# Mutating a nanobody against bacteriophage lambda head decoration protein D

The target was bacteriophage lambda head decoration protein D, from Bacillota, possibly a single domain of it.

Target sequence: MFLKKKQTYQNDPSFISSYHSISRTRTATQDMGKEIGGKIILKAGSVYPANDETAEGIVVNDVDLTNGGYPVAVLVEGYVYEDRLPEEVTPEAKAVLKEIKFEAYNHGGE

Starting nanobody, numbered sequentially along the chain: QVQLVESGGGLVQAGGSLRLSCAASGAVHIITMMTWFRQAPGKEREFVAAVSVADGYKTYLPSVKGRFTISRDNAKNTVYLQMSSLKPEDTAVYYCGGFNFTLGGGFKPEEYWGQGTQVTVSS

Folding the sequences together gives this model.
Amino acid sequence: MFLKKKQTYQNDPSFISSYHSISRTRTATQDMGKEIGGKIILKAGSVYPANDETAEGIVVNDVDLTNGGYPVAVLVEGYVYEDRLPEEVTPEAKAVLKEIKFEAYNHGGE
Amino acid sequence: QVQLVESGGGLVQAGGSLRLSCAASGAVHIITMMTWFRQAPGKEREFVAAVSVADGYKTYLPSVKGRFTISRDNAKNTVYLQMSSLKPEDTAVYYCGGFNFTLGGGFKPEEYWGQGTQVTVSS
Repeated sequence: MFLKKKQTYQNDPSFISSYHSISRTRTATQDMGKEIGGKIILKAGSVYPANDETAEGIVVNDVDLTNGGYPVAVLVEGYVYEDRLPEEVTPEAKAVLKEIKFEAYNHGGE
Repeated sequence: QVQLVESGGGLVQAGGSLRLSCAASGAVHIITMMTWFRQAPGKEREFVAAVSVADGYKTYLPSVKGRFTISRDNAKNTVYLQMSSLKPEDTAVYYCGGFNFTLGGGFKPEEYWGQGTQVTVSS
């Protein structure tokens, strides 16, 4: 199986805001994904394994789970732009994600 | 640069047990997760079990949880799949997979696969 390199937009930084981050490899399972266009996708920026007190980190890559589980990288330590995530991180998840600092990318004007 | 060789497959009656082995060689230090996938005729390759190298965390396909056990012998760079209470629907070619995620992005894991070992469960 060949993996295609993900293209990121110029000057549009990822939700990871620091050079100093630590990730672990975990398995994503179908119950973690959402149906999108006939597929089951766990989106980058999702809370792993769930957005609650069981949280261990933040998913760093999209993964297609339509045919079952698959390995994924999970950020467990570092700085994250909270306003660039696909969903709000719950207070319960933030309480257990003690090695992740949540920041705002856009500070002003609203 | 990583080679994976599966062994231990065979023919077994329903209710029986088998132990699969996957020996890793080459640049094994780059592997962050060892996995078992399986593929039955006419079906897509399906995740079965995984073990994280760093901390030993294990994940299983729900239909095999409680029947299959993945384990790793660090000294031998070998991963095992102990299969118990085998059913005809477990019949498949079982593949060992090794995964290396690129640091700093995690966008494109490197995958290494063995040739597979046939498991056939007769009723």

All structures and binding effects described here came from prediction, and none was measured in a laboratory.

## S52W+F101D

In the starting nanobody, the initial reference, Ser52 of CDR2 hydrogen-bonded to the backbone of target Thr25. Phe101 of CDR3 packed against target Thr25, Pro71, Val72 and Ala73.

The double mutant was predicted to weaken binding greatly and was dropped. It could not be placed reliably on the target. Tryptophan may have been too bulky for a serine's site, and aspartate would bring a charge onto a largely nonpolar patch. Either could have been responsible.

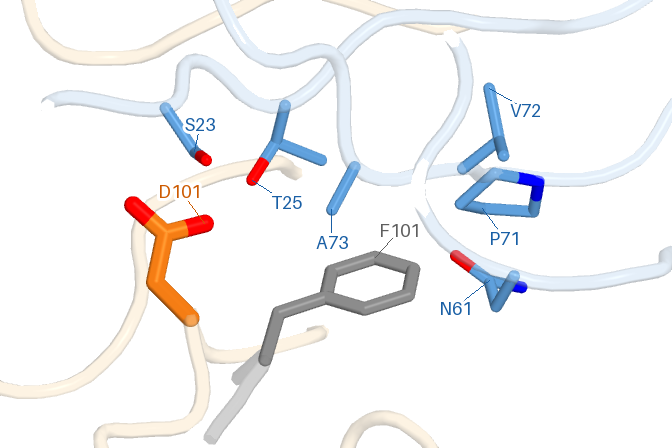
F101D overlaid on the earlier pose near target Thr25, Pro71, Val72 and Ala73, with the old side chain gray, the new one orange and target residues blue. Only one of the repeated predictions is pictured each time, with dashes for its possible hydrogen bonds; a bond that most other predictions lack is treated as absent in the text.

## Y57N+T59K

Both positions lay in CDR2, where Tyr57 rested against target Arg26 and Thr59 against target Thr27.

The modelled interaction was essentially unchanged, so the reference stayed. Asn57 and Lys59 kept the same partners, suggesting that neither contact demanded a particular side chain, although opposing effects could have cancelled.

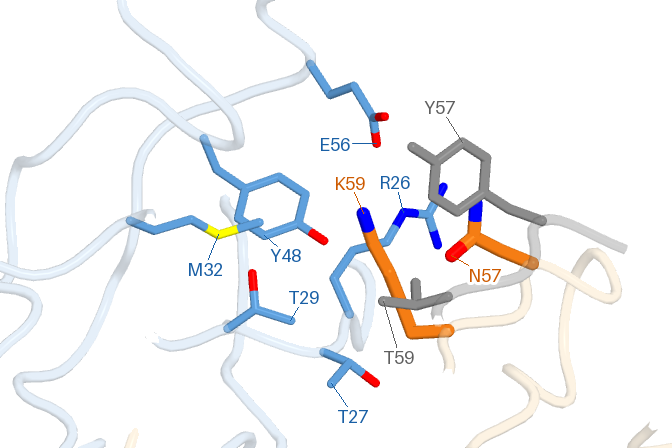
Y57N+T59K with target residues including Arg26, Thr27 and Glu56.

## F99L

Phe99, in CDR3, packed against target Tyr70 and Pro71.

Leucine was predicted to weaken binding and was not kept. The pose shifted, and Leu99 only grazed Pro71, with no packing on Tyr70. Though also hydrophobic, leucine probably could not replace the broad, flat face that phenylalanine offered these rings.

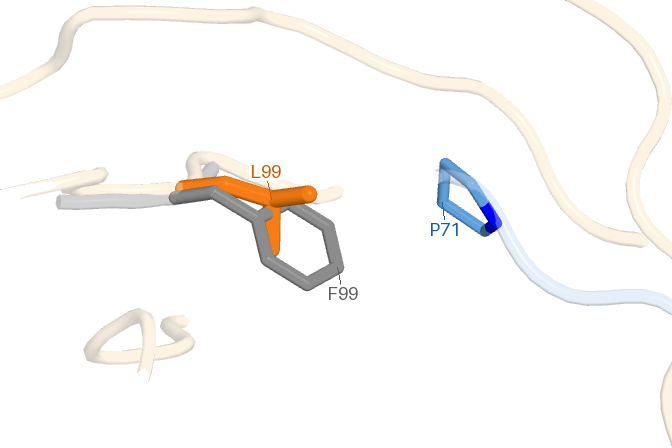
F99L near target Pro71, with the old binder overlaid on the new pose.

## Y57K

This mutation replaced only Tyr57, the CDR2 residue lying against target Arg26.

The modelled interaction got stronger, and the mutant became the reference. Lys57 still packed on Arg26, despite their like charges, and formed a salt bridge with target Glu56. The pose also shifted: binder Phe107 gained packing on target Ala73, while binder Ser52 lost its hydrogen bond to the target backbone. The gain could have come from the repositioning as readily as from the salt bridge.

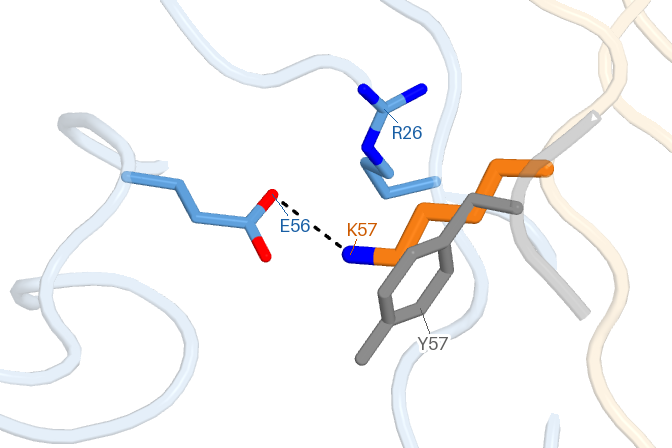
Y57K with target Arg26 and Glu56.

## F99Y

In the new reference, Phe99 still sat against target Tyr70 and Pro71. Tyrosine added a hydroxyl to its ring.

This was predicted to be damaging, and phenylalanine stayed. Tyr99 held Pro71 but not Tyr70. Binder Phe101 also lost its packing on Pro71, and binder Phe107 came away from target Ala73. Together with the leucine result, this suggested a closely fitted site, where even an extra hydroxyl disturbed the neighbors.

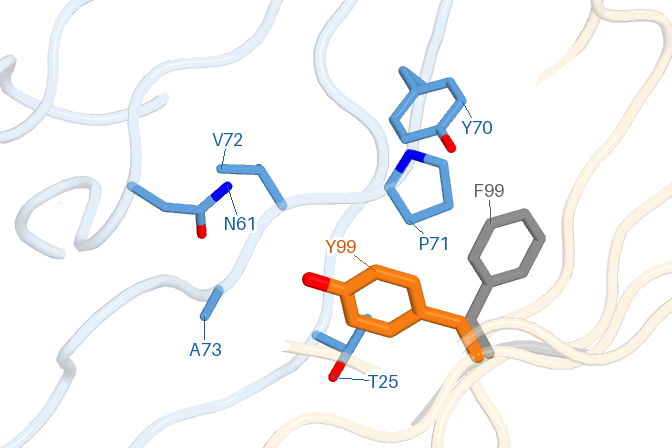
F99Y among target residues including Tyr70, Pro71 and Ala73.

## A54S+F99L

Ala54 of CDR2 made only glancing contact with target Arg24, while Phe99 packed on target Tyr70 and Pro71.

Predicted binding fell sharply, and the pair was discarded. No dependable pose emerged. F99L had already been unfavorable alone and probably contributed, but that test used an earlier reference, so the share due to A54S remained unknown.

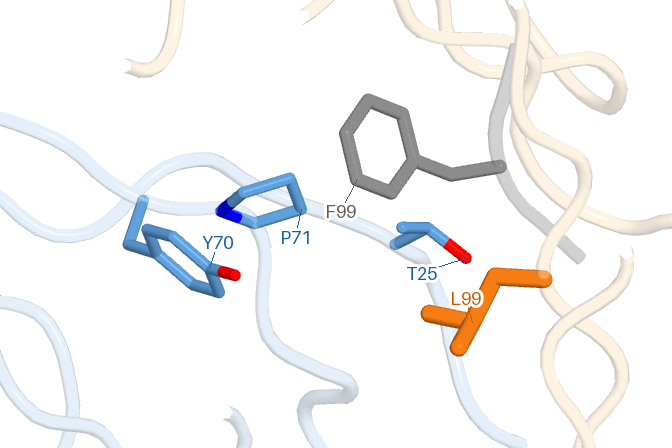
F99L with target Thr25, Tyr70 and Pro71.

## A50Y

Ala50, in CDR2, lightly brushed target Thr27.

Tyrosine here was predicted to be severely damaging and was rejected. The mutant had no convincing placement on the target. A light contact need not mean spare room: the ring probably could not fit without displacing the target or nearby binder residues.

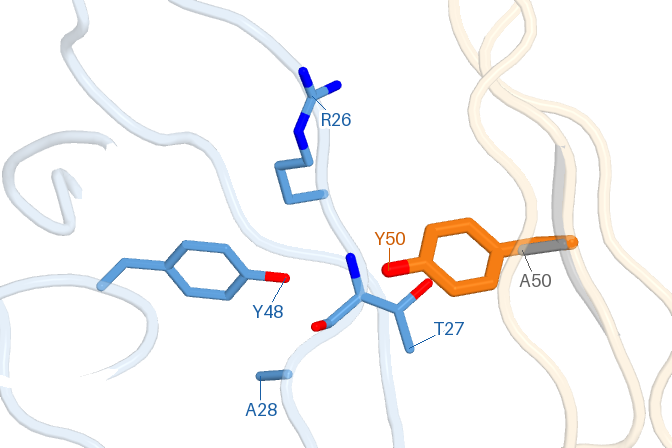
A50Y overlaid on the earlier pose, near target Arg26, Thr27, Ala28 and Tyr48.

## S52Y+D55E

In this reference, Ser52 only skimmed target Thr25 and Arg26. Its CDR2 neighbor Asp55 formed a salt bridge with Arg26.

The modelled interaction became far weaker, and neither mutation was kept. The complex was too uncertain for its contacts to be read. Since glutamate preserved the charge, and the earlier mutant with a large ring at 52 had fared similarly, crowding at 52 was a plausible cause. Neither ring was tested alone, however.

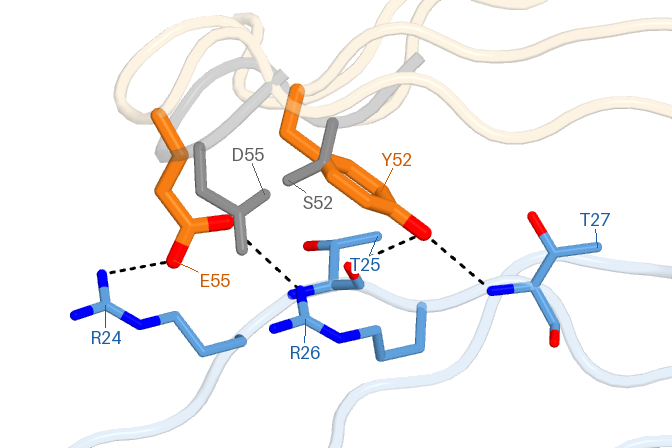
S52Y+D55E beside target Arg24, Thr25, Arg26 and Thr27.

## T32Y

Thr32, in CDR1, made a hydrogen bond to target Thr25.

The mutation was predicted to weaken binding substantially, so threonine remained. Tyr32 scarcely reached Thr25. The salt bridges from binder Asp55 to target Arg26 and from binder Lys57 to target Glu56 disappeared, as did the packing of binder Leu103 on target Val60. Tyrosine carries its hydroxyl much farther from the backbone, and accommodating it probably unsettled the other loops.

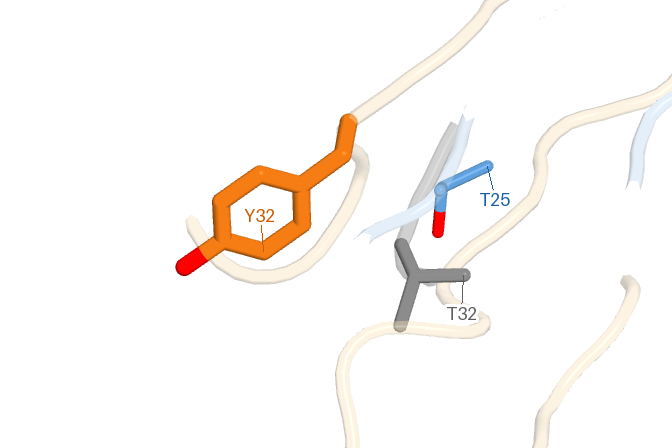
T32Y with target Thr25.

## K108S

Lys108, in CDR3, had only marginal contact with target Gln7.

Serine was predicted to be advantageous, and this mutant became the reference, carrying Y57K along. Ser108 had no consistent target partner, but binder Ser52 regained its hydrogen bond to the backbone of target Thr25. The local contacts did not explain the gain. Possibly it helped to remove a positive charge near the target's Lys4, Lys5 and Lys6.

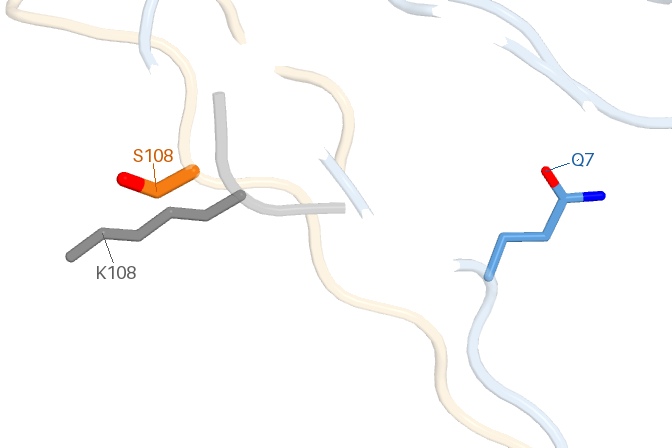
K108S with target Gln7.

## F107D

Phe107 of CDR3 packed against target Val60, Asn61 and Ala73, and its backbone hydrogen-bonded to target Asp12.

A much weaker modelled interaction ruled out aspartate. The pose moved, leaving Asp107 only brushing target Tyr9 and Gln10. Binder Ser52 lost its bond to target Thr25, and binder Glu111 its packing on target Tyr70. The ring had probably anchored the loop on a mostly nonpolar surface that a short, charged side chain could not cover.

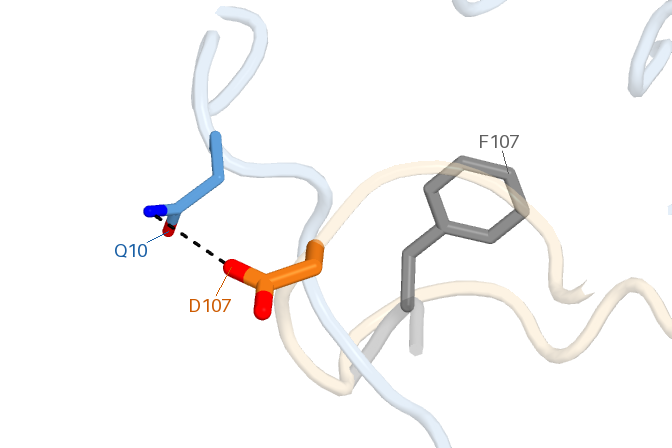
F107D near target Gln10, with the old binder overlaid on the new pose.

## A50G+P109M

Ala50 of CDR2 just reached target Thr27, and Pro109 of CDR3 packed on target Tyr9.

Together the mutations were predicted to strengthen binding, and both joined the reference. Gly50 made no persistent target contact. Met109 packed on target Gln7, and their backbones formed a hydrogen bond. Binder Gln3 gained packing on target Phe2, and binder Leu103 on target Asp12 and Ile16, although binder Glu111 no longer packed on target Tyr70.

Proline lacks a backbone NH and restricts the chain, so replacing it may have let CDR3 pair with the target's N-terminal strand. Glycine may have eased a tight spot at 50, consistent with the tyrosine result. Their contributions could not be separated.

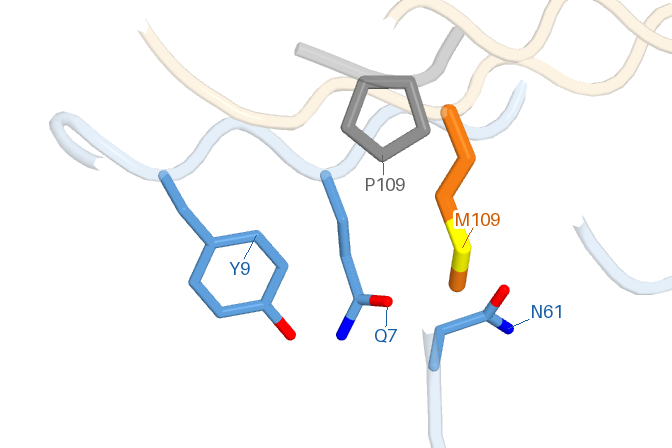
P109M with target Gln7, Tyr9 and Asn61.

## D55E+T59P

Within CDR2, Asp55 formed a salt bridge with target Arg26, and Thr59 lay against target Thr27.

The modelled interaction got weaker, and the reference was retained. Glu55 and Pro59 preserved those contacts, but binder Ser52 lost its hydrogen bonds to Arg26 and the backbone of target Thr25. Either the longer acid or proline's constrained backbone could have nudged the loop out of alignment.

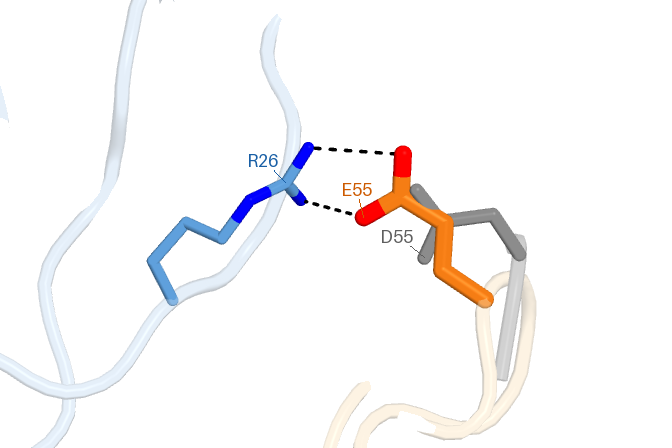
D55E with target Arg26.

## L103A+F107V

In CDR3, Leu103 packed on target Asp12, Ile16 and Val60. Phe107 packed on target Tyr9, Val60, Asn61 and Ala73, and its backbone hydrogen-bonded to that of Tyr9.

Shrinking both was predicted to be damaging, and the pair was set aside. Ala103 had no lasting target contact, while Val107 kept all its partners except Ala73. Binder Gly104 and Gly105 lost their backbone hydrogen bonds to Asp12, and binder Met109 its packing on target Gln7. The larger side chains probably helped hold the loop in place, though which mattered more was unresolved.

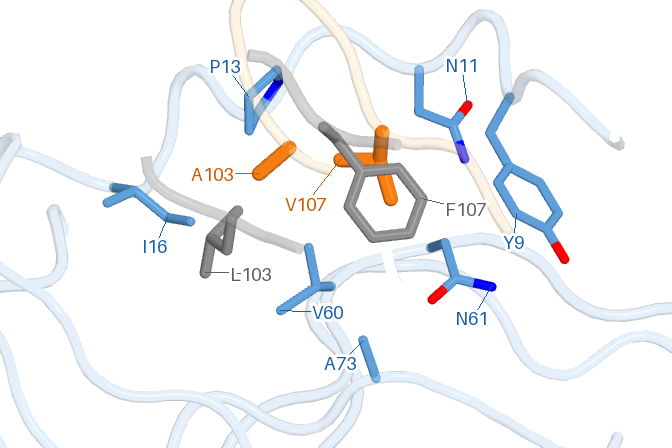
L103A+F107V among target residues including Tyr9, Ile16, Val60, Asn61 and Ala73.

## K57I

Lys57 of CDR2 packed against the like-charged target Arg26 and formed a salt bridge with target Glu56.

Isoleucine was predicted to be tolerated, with no clear change, so lysine stayed. Ile57 made no salt bridge and only grazed Arg26. The bridge thus seemed dispensable, perhaps because repulsion from Arg26 had offset its benefit.

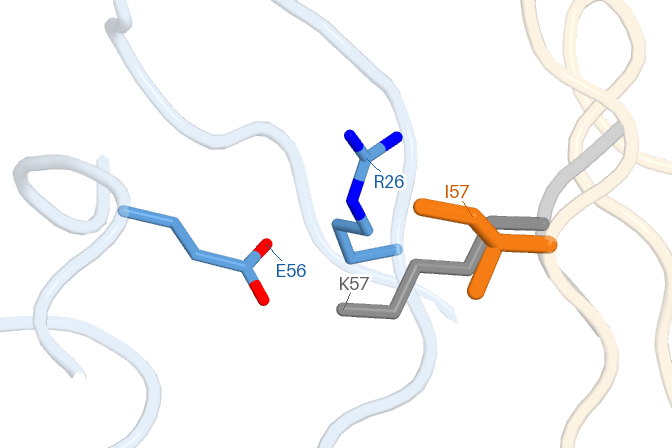
K57I with target Arg26 and Glu56.

## S52E

Ser52, in CDR2, hydrogen-bonded to target Arg26 and to the backbone of target Thr25.

Glutamate was predicted to weaken binding and was not adopted. Glu52 packed on both residues and formed a salt bridge with Arg26, but the backbone hydrogen bond was gone, and binder Lys57 stopped packing on Arg26. As with the ring-bearing mutants, a larger side chain probably fitted poorly here, even with a complementary charge.

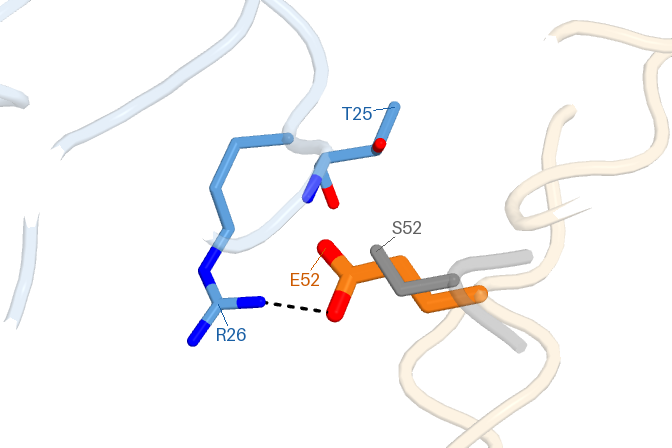
S52E with target Thr25 and Arg26.

## The final design

The best design carried A50G+Y57K+K108S+P109M. It was predicted to bind far more strongly than the starting nanobody, with a confidently modelled interface.

Final sequence: QVQLVESGGGLVQAGGSLRLSCAASGAVHIITMMTWFRQAPGKEREFVAGVSVADGKKTYLPSVKGRFTISRDNAKNTVYLQMSSLKPEDTAVYYCGGFNFTLGGGFSMEEYWGQGTQVTVSS

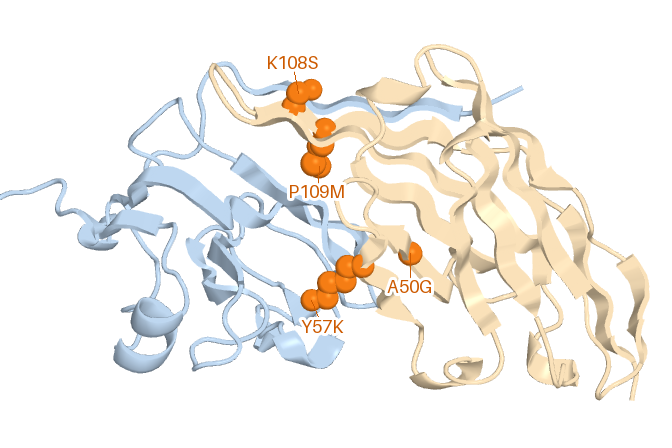
The final complex, with the target pale blue, the binder pale orange and side chains differing from the start as orange spheres.

## What the predictions favored against this target

The predictions favored large hydrophobic CDR3 side chains: Phe99 on target Tyr70 and Pro71, Phe101 on target Pro71 to Ala73, and Leu103 and Phe107 around target Val60. The evidence was clearest at 99, where neither leucine nor tyrosine sufficed, and at 107, where aspartate was strongly disfavored. Positions 101 and 103 were changed only in pairs.

In the final model, CDR3 and the adjoining framework also ran along the target's N-terminal segment. Binder Phe107, Met109, Glu111 and Trp113 made backbone hydrogen bonds with target Tyr9, Gln7, Lys5 and Leu3, respectively. Binder Glu110 formed salt bridges with target Lys4 and Lys6, and the binder's glycines at 104 to 106 bonded to target Asp12. Serine was favored over lysine at 108, as was methionine over proline at 109 when accompanied by Gly50.

Around target Thr25 to Thr27, the predictions favored compact binder residues: Thr32 and Ser52 for hydrogen bonding, glycine or alanine at 50, and Asp55 opposite target Arg26. Position 57 was more permissive, with lysine and isoleucine comparable. The changes to avoid were bulk at 32, 50 or 52, smaller or charged replacements for the hydrophobic anchors, and a new salt bridge gained at the cost of a well-placed hydrogen bond.